The target is a DUF4325 domain-containing protein from Campylobacterales, or possibly one domain of it: MSVVRIKDFLESDFAGSRKVGEIVREDIQNKLSKRNNGVTLDFVGVNMITQSFGDEIIGIMTRVHGIAFIKHNIRLVNHNNDIKDILNYVVRYSKKHFNEDVA

The starting binder is a nanobody, numbered sequentially along its chain: QVQLVESGGGSVQPGESLRLSCQASGRIFAFLDMAWYRQAPGKQRELVARINFLGSTEYGDSAWGRFTISRDNTRNTVYLQMTSLNVEDTAVYYCNGDLDVLPSDEPDSNYWGRGTQVTVSS

The predicted pose of the binder on its target:
């Protein structure tokens, strides 16, 4: 399983930039295209993310590919509870608000 | 964190009805899968009913046809309407909220209430 180390894209322990999130998402997508084993997102050294960063790295792919794809291909490690909750929320938000026409 | 508080439990006679409520704190209630579980003395906790964040419901074998789960996202509340109660329904009923979607190495992010006792006796 390929690994994306989120801290490698940051200058601090905080991930709040959509621009940085886009770069991370491109790296995730590139690794997924090369392997069928999915991608592990490693949050070592990351204390906080924003919902917008979470949306960029995983919410967009949820809207394009659906929840089943994300559950099969994405795994989280070394996160705190807040990071995990934000990412789970972003995935569910994407499902509720973009697959239901009204959201 | 989400806190869940059950209410509506009590003692009733066979054939009677009860409505359980579970109120959630926090802003993410609308995005939780909600469920009722129960545990009778000496038994394992079992699923009674589940309602996902999109409104789809699932019922355990013990609840089929007699119980109805519903949710009110404006009040951050999930309900269990129980009808035709019998002695085998005697248990502590637990509210559960589940946000998990993505696999991780940490334990699941499930939220549990403290439970409310339902006792059915003649």

The site centres on the target helix running from Lys84 to His97. The binder's CDR1 and CDR2 gather around its far end, near Arg92 and Lys96. CDR3 crosses the helix, enters a hydrophobic pocket and pairs with the target strand at Leu76, beside the loop bearing His79. All structures and outcomes here are computed, and none has been confirmed by experiment.

Swap in L102F for the opening round and the binder is predicted to end up far weaker. Leu102 of CDR3 fills the pocket formed by target Ile58, Ile74, Leu76, Leu87 and Val91, while its backbone bonds to Asn88. With phenylalanine the complex cannot be modelled reliably. The rigid ring is probably too large for this space.

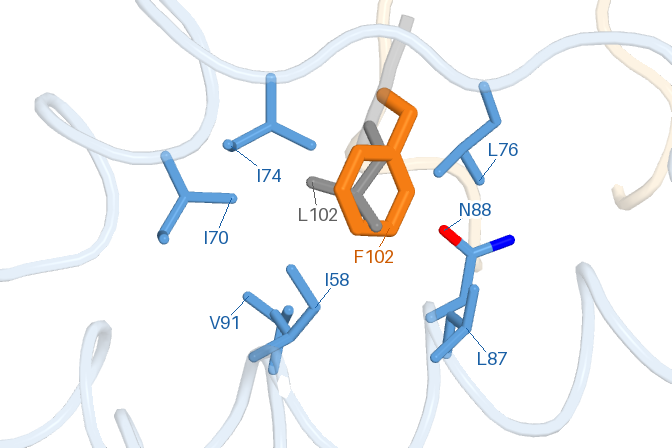
L102F beside target Ile58, Ile74, Leu76, Leu87 and Val91, with the old side chain gray, the new one orange and target residues blue. Only one of the repeated predictions is pictured each time, with dashes for its possible hydrogen bonds; some don't hold up in repeat predictions, and the text doesn't count them.

The call for D108G is that predicted binding is up, and it becomes the running best. Neither residue at this CDR3 position more than grazes target Lys84, but the neighbours rearrange. Binder Ser109 gains a hydrogen bond to Asn88, and Glu106 takes over a backbone bond to Lys84 from Pro107 while leaving His79. Glycine may let the loop settle more comfortably.

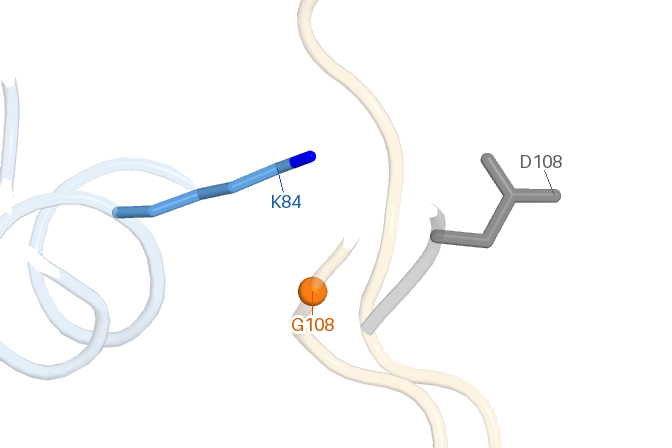
D108G near target Lys84, with the old binder laid onto the new pose.

Variant L32Q/F53W/P103W is predicted to lower affinity sharply. In the running best, Leu32 of CDR1 only brushes target Arg92, Phe53 of CDR2 lies against Arg92, Lys95 and Lys96, and Pro103 of CDR3 pairs its backbone with Leu76. The variant has no dependable pose. Either tryptophan could crowd the interface, but the three effects cannot be separated.

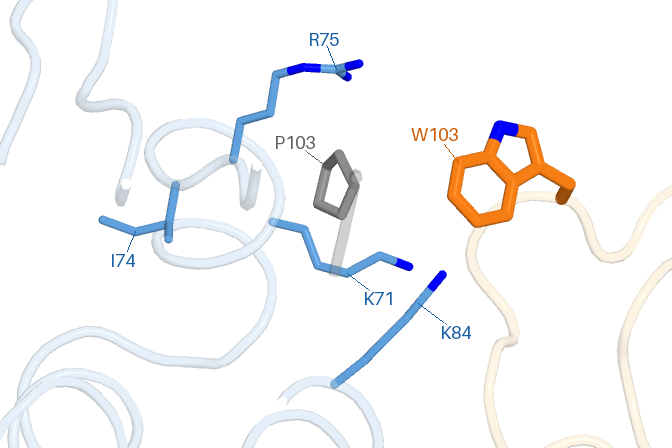
P103W near target Lys71, Ile74, Arg75 and Lys84, with the variant laid onto the earlier pose.

Put in E106K and the modelled binder ends up stronger, so the substitution joins D108G in the running best. Glu106 of CDR3 offered only a backbone bond to target Lys84. Lysine keeps it, rests against His79 and hydrogen-bonds to that residue's backbone. The gain plausibly comes from a long side chain ending in a donor, which glutamate lacks.

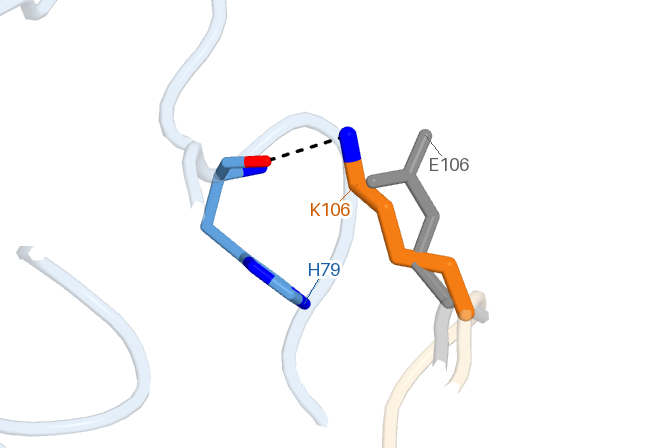
E106K beside target His79.

For A30G/L102I/K106L, the call is that predicted binding is down. Gly30 of CDR1 keeps alanine's backbone bond to target Lys96, and Ile102 adds Ile58 to the pocket contacts of the running best. Leu106 still touches His79 but cannot hydrogen-bond to its backbone, and binder Ser109 loses Asn88. Those missing bonds may explain the decline, though no substitution is isolated.

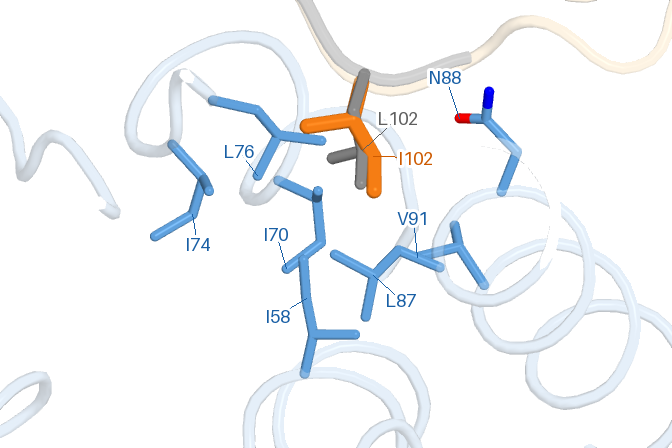
L102I among target Ile58, Ile70, Ile74, Leu76, Leu87, Asn88 and Val91.

Variant A30E/F53D/S104H comes out as strongly affinity-lowering in the prediction. Glu30 retains the backbone bond to target Lys96, and Asp53 trades aromatic packing for salt bridges to Arg92 and Lys95. In CDR3, His104 touches His79 and Lys84 but forfeits serine's hydrogen bonds to both. Whichever substitution is responsible, new salt bridges do not guarantee a better interface.

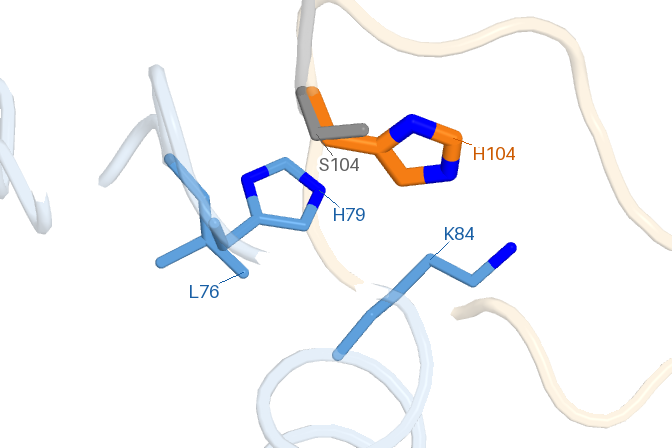
S104H beside target Leu76, His79 and Lys84.

With G108L, the binder is expected to end up much weaker. Leucine, like glycine, hardly reaches target Lys84, yet binder Ser109 loses its bond to Asn88, and Ser104 and Phe31 lose packing against His79 and His97. Since glycine outperforms both aspartate and leucine, this position probably serves the shape of the loop.

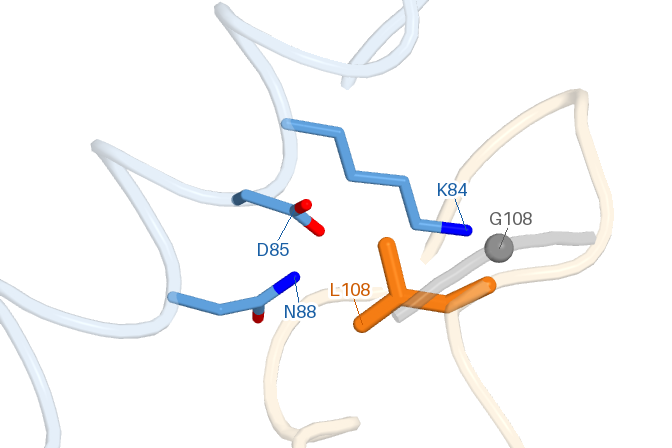
G108L near target Lys84, Asp85 and Asn88.

The call on D100N is that computed binding is far down. Asp100 of CDR3 forms a salt bridge with target Lys84 and a hydrogen bond with Asn88. Asparagine loses both, keeping only the backbone bond to Arg92, and the link from binder Ser109 to Asn88 goes too. The two side chains are nearly the same shape, which points to the charge as the important feature.

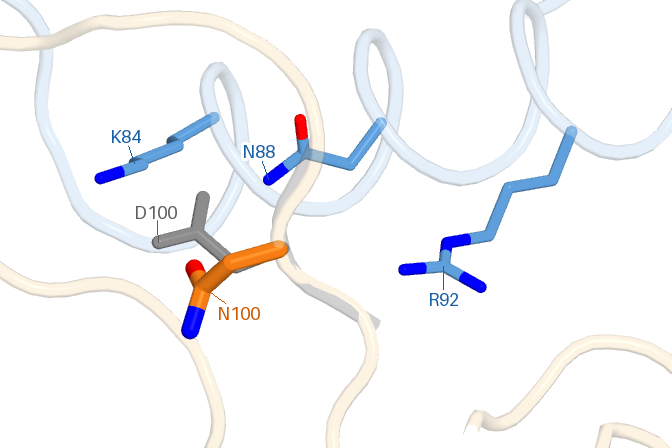
D100N beside target Lys84, Asn88 and Arg92.

Variant A30S is predicted to be affinity-preserving, and the running best keeps its alanine. Both residues bond to target Lys96 through the backbone, so the added hydroxyl appears to have little to do.

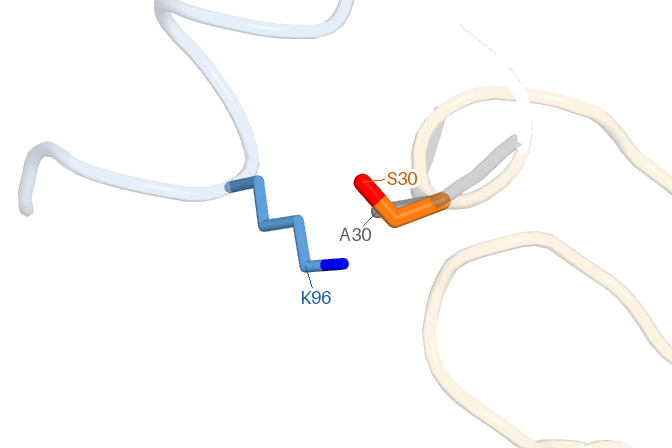
A30S beside target Lys96.

Swap in F31Y/L102P/D105S and the predicted binder is far weaker. Phe31 of CDR1 nestles among target Tyr89, Arg92, Tyr93, Lys96 and His97, Leu102 fills the pocket, and Asp105 of CDR3 follows the strand from Leu76 to Asn78. The variant yields no trustworthy pose. Proline is a suspect, since it fills less space and lacks a backbone NH, but the other substitutions may contribute.

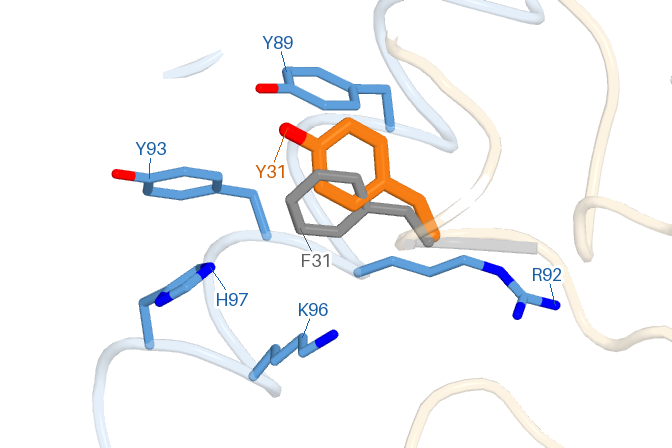
F31Y among target Tyr89, Arg92, Tyr93, Lys96 and His97, with the variant laid onto the earlier pose.

For F53S, predicted binding is steeply down. The phenyl ring lies across target Arg92, Lys95 and Lys96, whereas serine scarcely reaches the site. Binder Leu54 also loses Lys96, and Val101 loses Arg92. These basic residues have long hydrocarbon stems, and they seem to favor a flat cover that neither serine nor the earlier aspartate supplies.

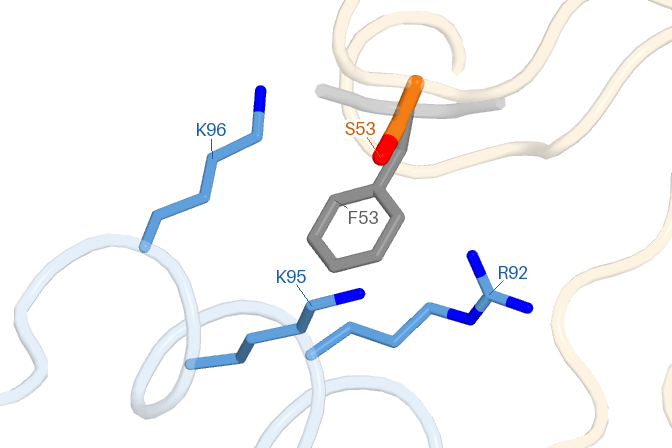
F53S beside target Arg92, Lys95 and Lys96.

Variant D33Y/L99N/S104L rates as severely affinity-lowering in the model. It removes the salt bridge from Asp33 of CDR1 to target Arg92, the leucine that CDR3 lays against Asp85, Asn88 and Tyr89, and the hydroxyl with which Ser104 bonds to His79 and Lys84. No credible pose emerges, and any of these losses could be the cause.

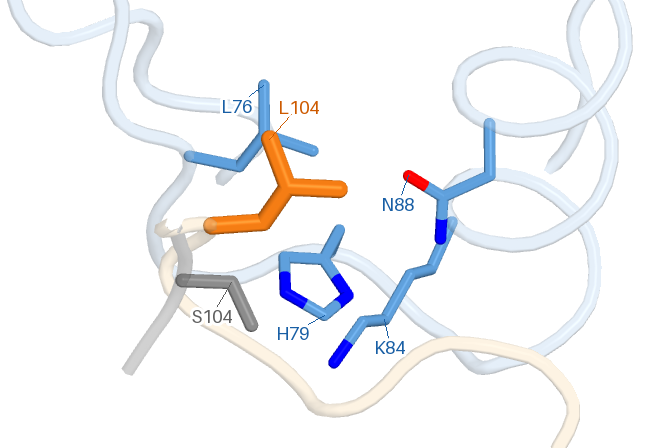
S104L near target Leu76, His79, Lys84 and Asn88, with the variant laid onto the earlier pose.

Make L99N alone and the binder is again predicted to be far weaker. This substitution is enough to leave the pose uncertain, so the previous round says little about its two companions. Leu99 covers the target helix at Asp85, Asn88 and Tyr89, and a polar amide is probably a poor replacement for that nonpolar surface.

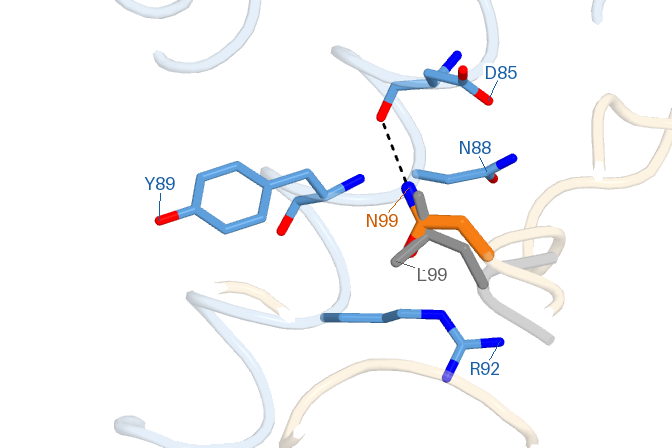
L99N near target Asp85, Asn88, Tyr89 and Arg92.

The call for D105P is a large fall in predicted binding. Proline still touches target Val77, but loses aspartate's backbone pairing with Leu76 and its hydrogen bond to the Asn78 backbone. Binder Lys106, Ser109 and Tyr111 also lose hydrogen bonds. With no backbone NH to donate, proline likely breaks the strand pairing and unsettles the rest of the loop.

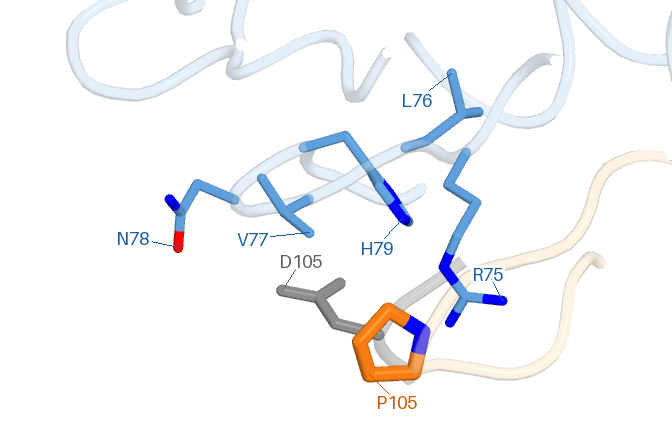
D105P along target Arg75, Leu76, Val77, Asn78 and His79.

Variant V101I/S104V/D105E is predicted to weaken affinity greatly. In CDR3, Ile101 keeps most of valine's packing but exchanges target Lys71 for Asn88, and Glu105 preserves the strand contacts. Val104 cannot make serine's hydrogen bonds to His79 and Lys84, while binder Lys106 and Ala30 each lose a bond. The missing hydroxyl is a plausible cause, though Ser104 is never changed alone.

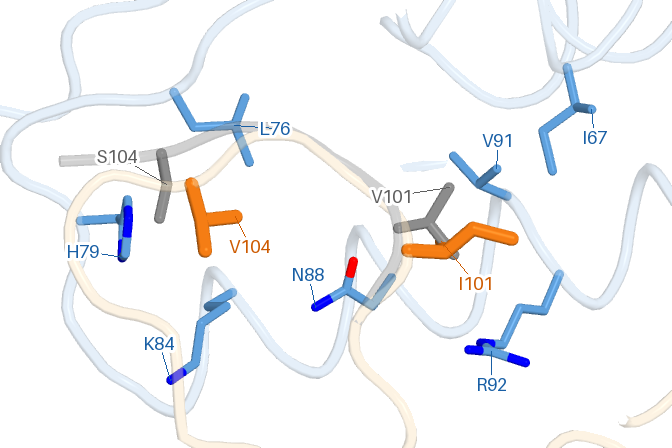
V101I and S104V among target Ile67, Leu76, His79, Lys84, Asn88, Val91 and Arg92.

Bring in A30S/N52R/L102I and the binder ends up stronger in the prediction, becoming the running best. Ser30 keeps the backbone bond to target Lys96, and position 52 of CDR2 makes no lasting contact as either residue. Ile102 retains leucine's contacts and adds Ile58 and Ile70. A better-filled pocket is an attractive explanation, but L102I also appears in a losing combination, and an indirect effect of Arg52 cannot be excluded.

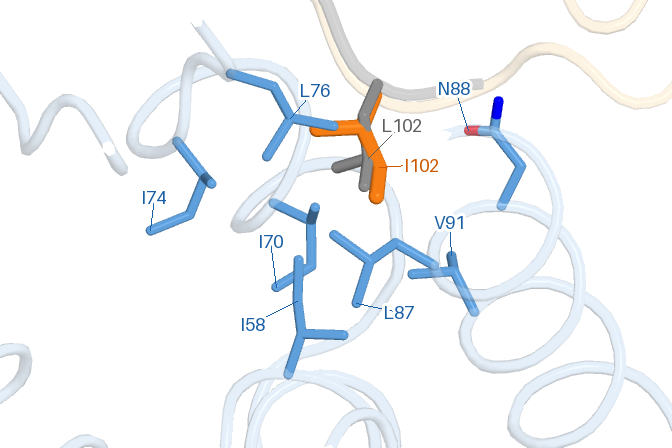
L102I among target Ile58, Ile70, Ile74, Leu76, Leu87, Asn88 and Val91.

The overall best carries A30S/N52R/L102I/E106K/D108G, has a confidently modelled interface and is predicted to bind far better than the starting design: QVQLVESGGGSVQPGESLRLSCQASGRIFSFLDMAWYRQAPGKQRELVARIRFLGSTEYGDSAWGRFTISRDNTRNTVYLQMTSLNVEDTAVYYCNGDLDVIPSDKPGSNYWGRGTQVTVSS

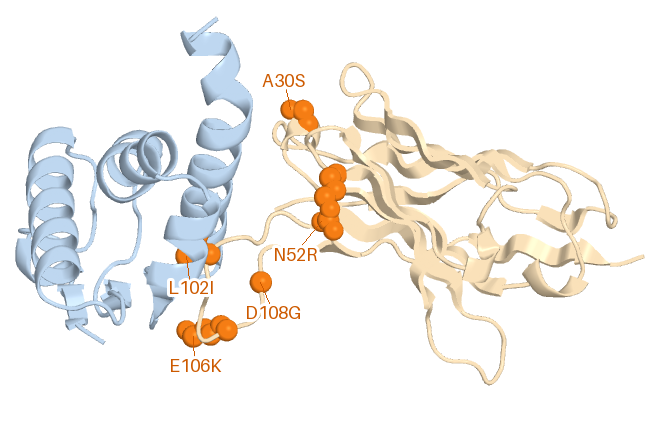
The final complex, with the target pale blue, the binder pale orange and the changed side chains as orange spheres.

Against this target, the predictions favor a binder whose CDR3 places an aliphatic residue, leucine or isoleucine, at 102 in the pocket, with phenylalanine to be avoided. They favor leucine at 99 against the helix, a negative charge at 100 for target Lys84, and an aromatic ring at 53 over Arg92, Lys95 and Lys96. Binder Phe31, Asp33 and Ser104 make contacts worth keeping, although none is tested alone.

Along the strand, they favor a backbone at 105 that can pair with target Leu76, a lysine at 106 to reach the His79 backbone, and glycine at 108. Position 30 accepts alanine or serine. The changes they most clearly discourage are proline at 105, bulk at 108, loss of the charge at 100, and small polar replacements for the packing residues at 53 and 99.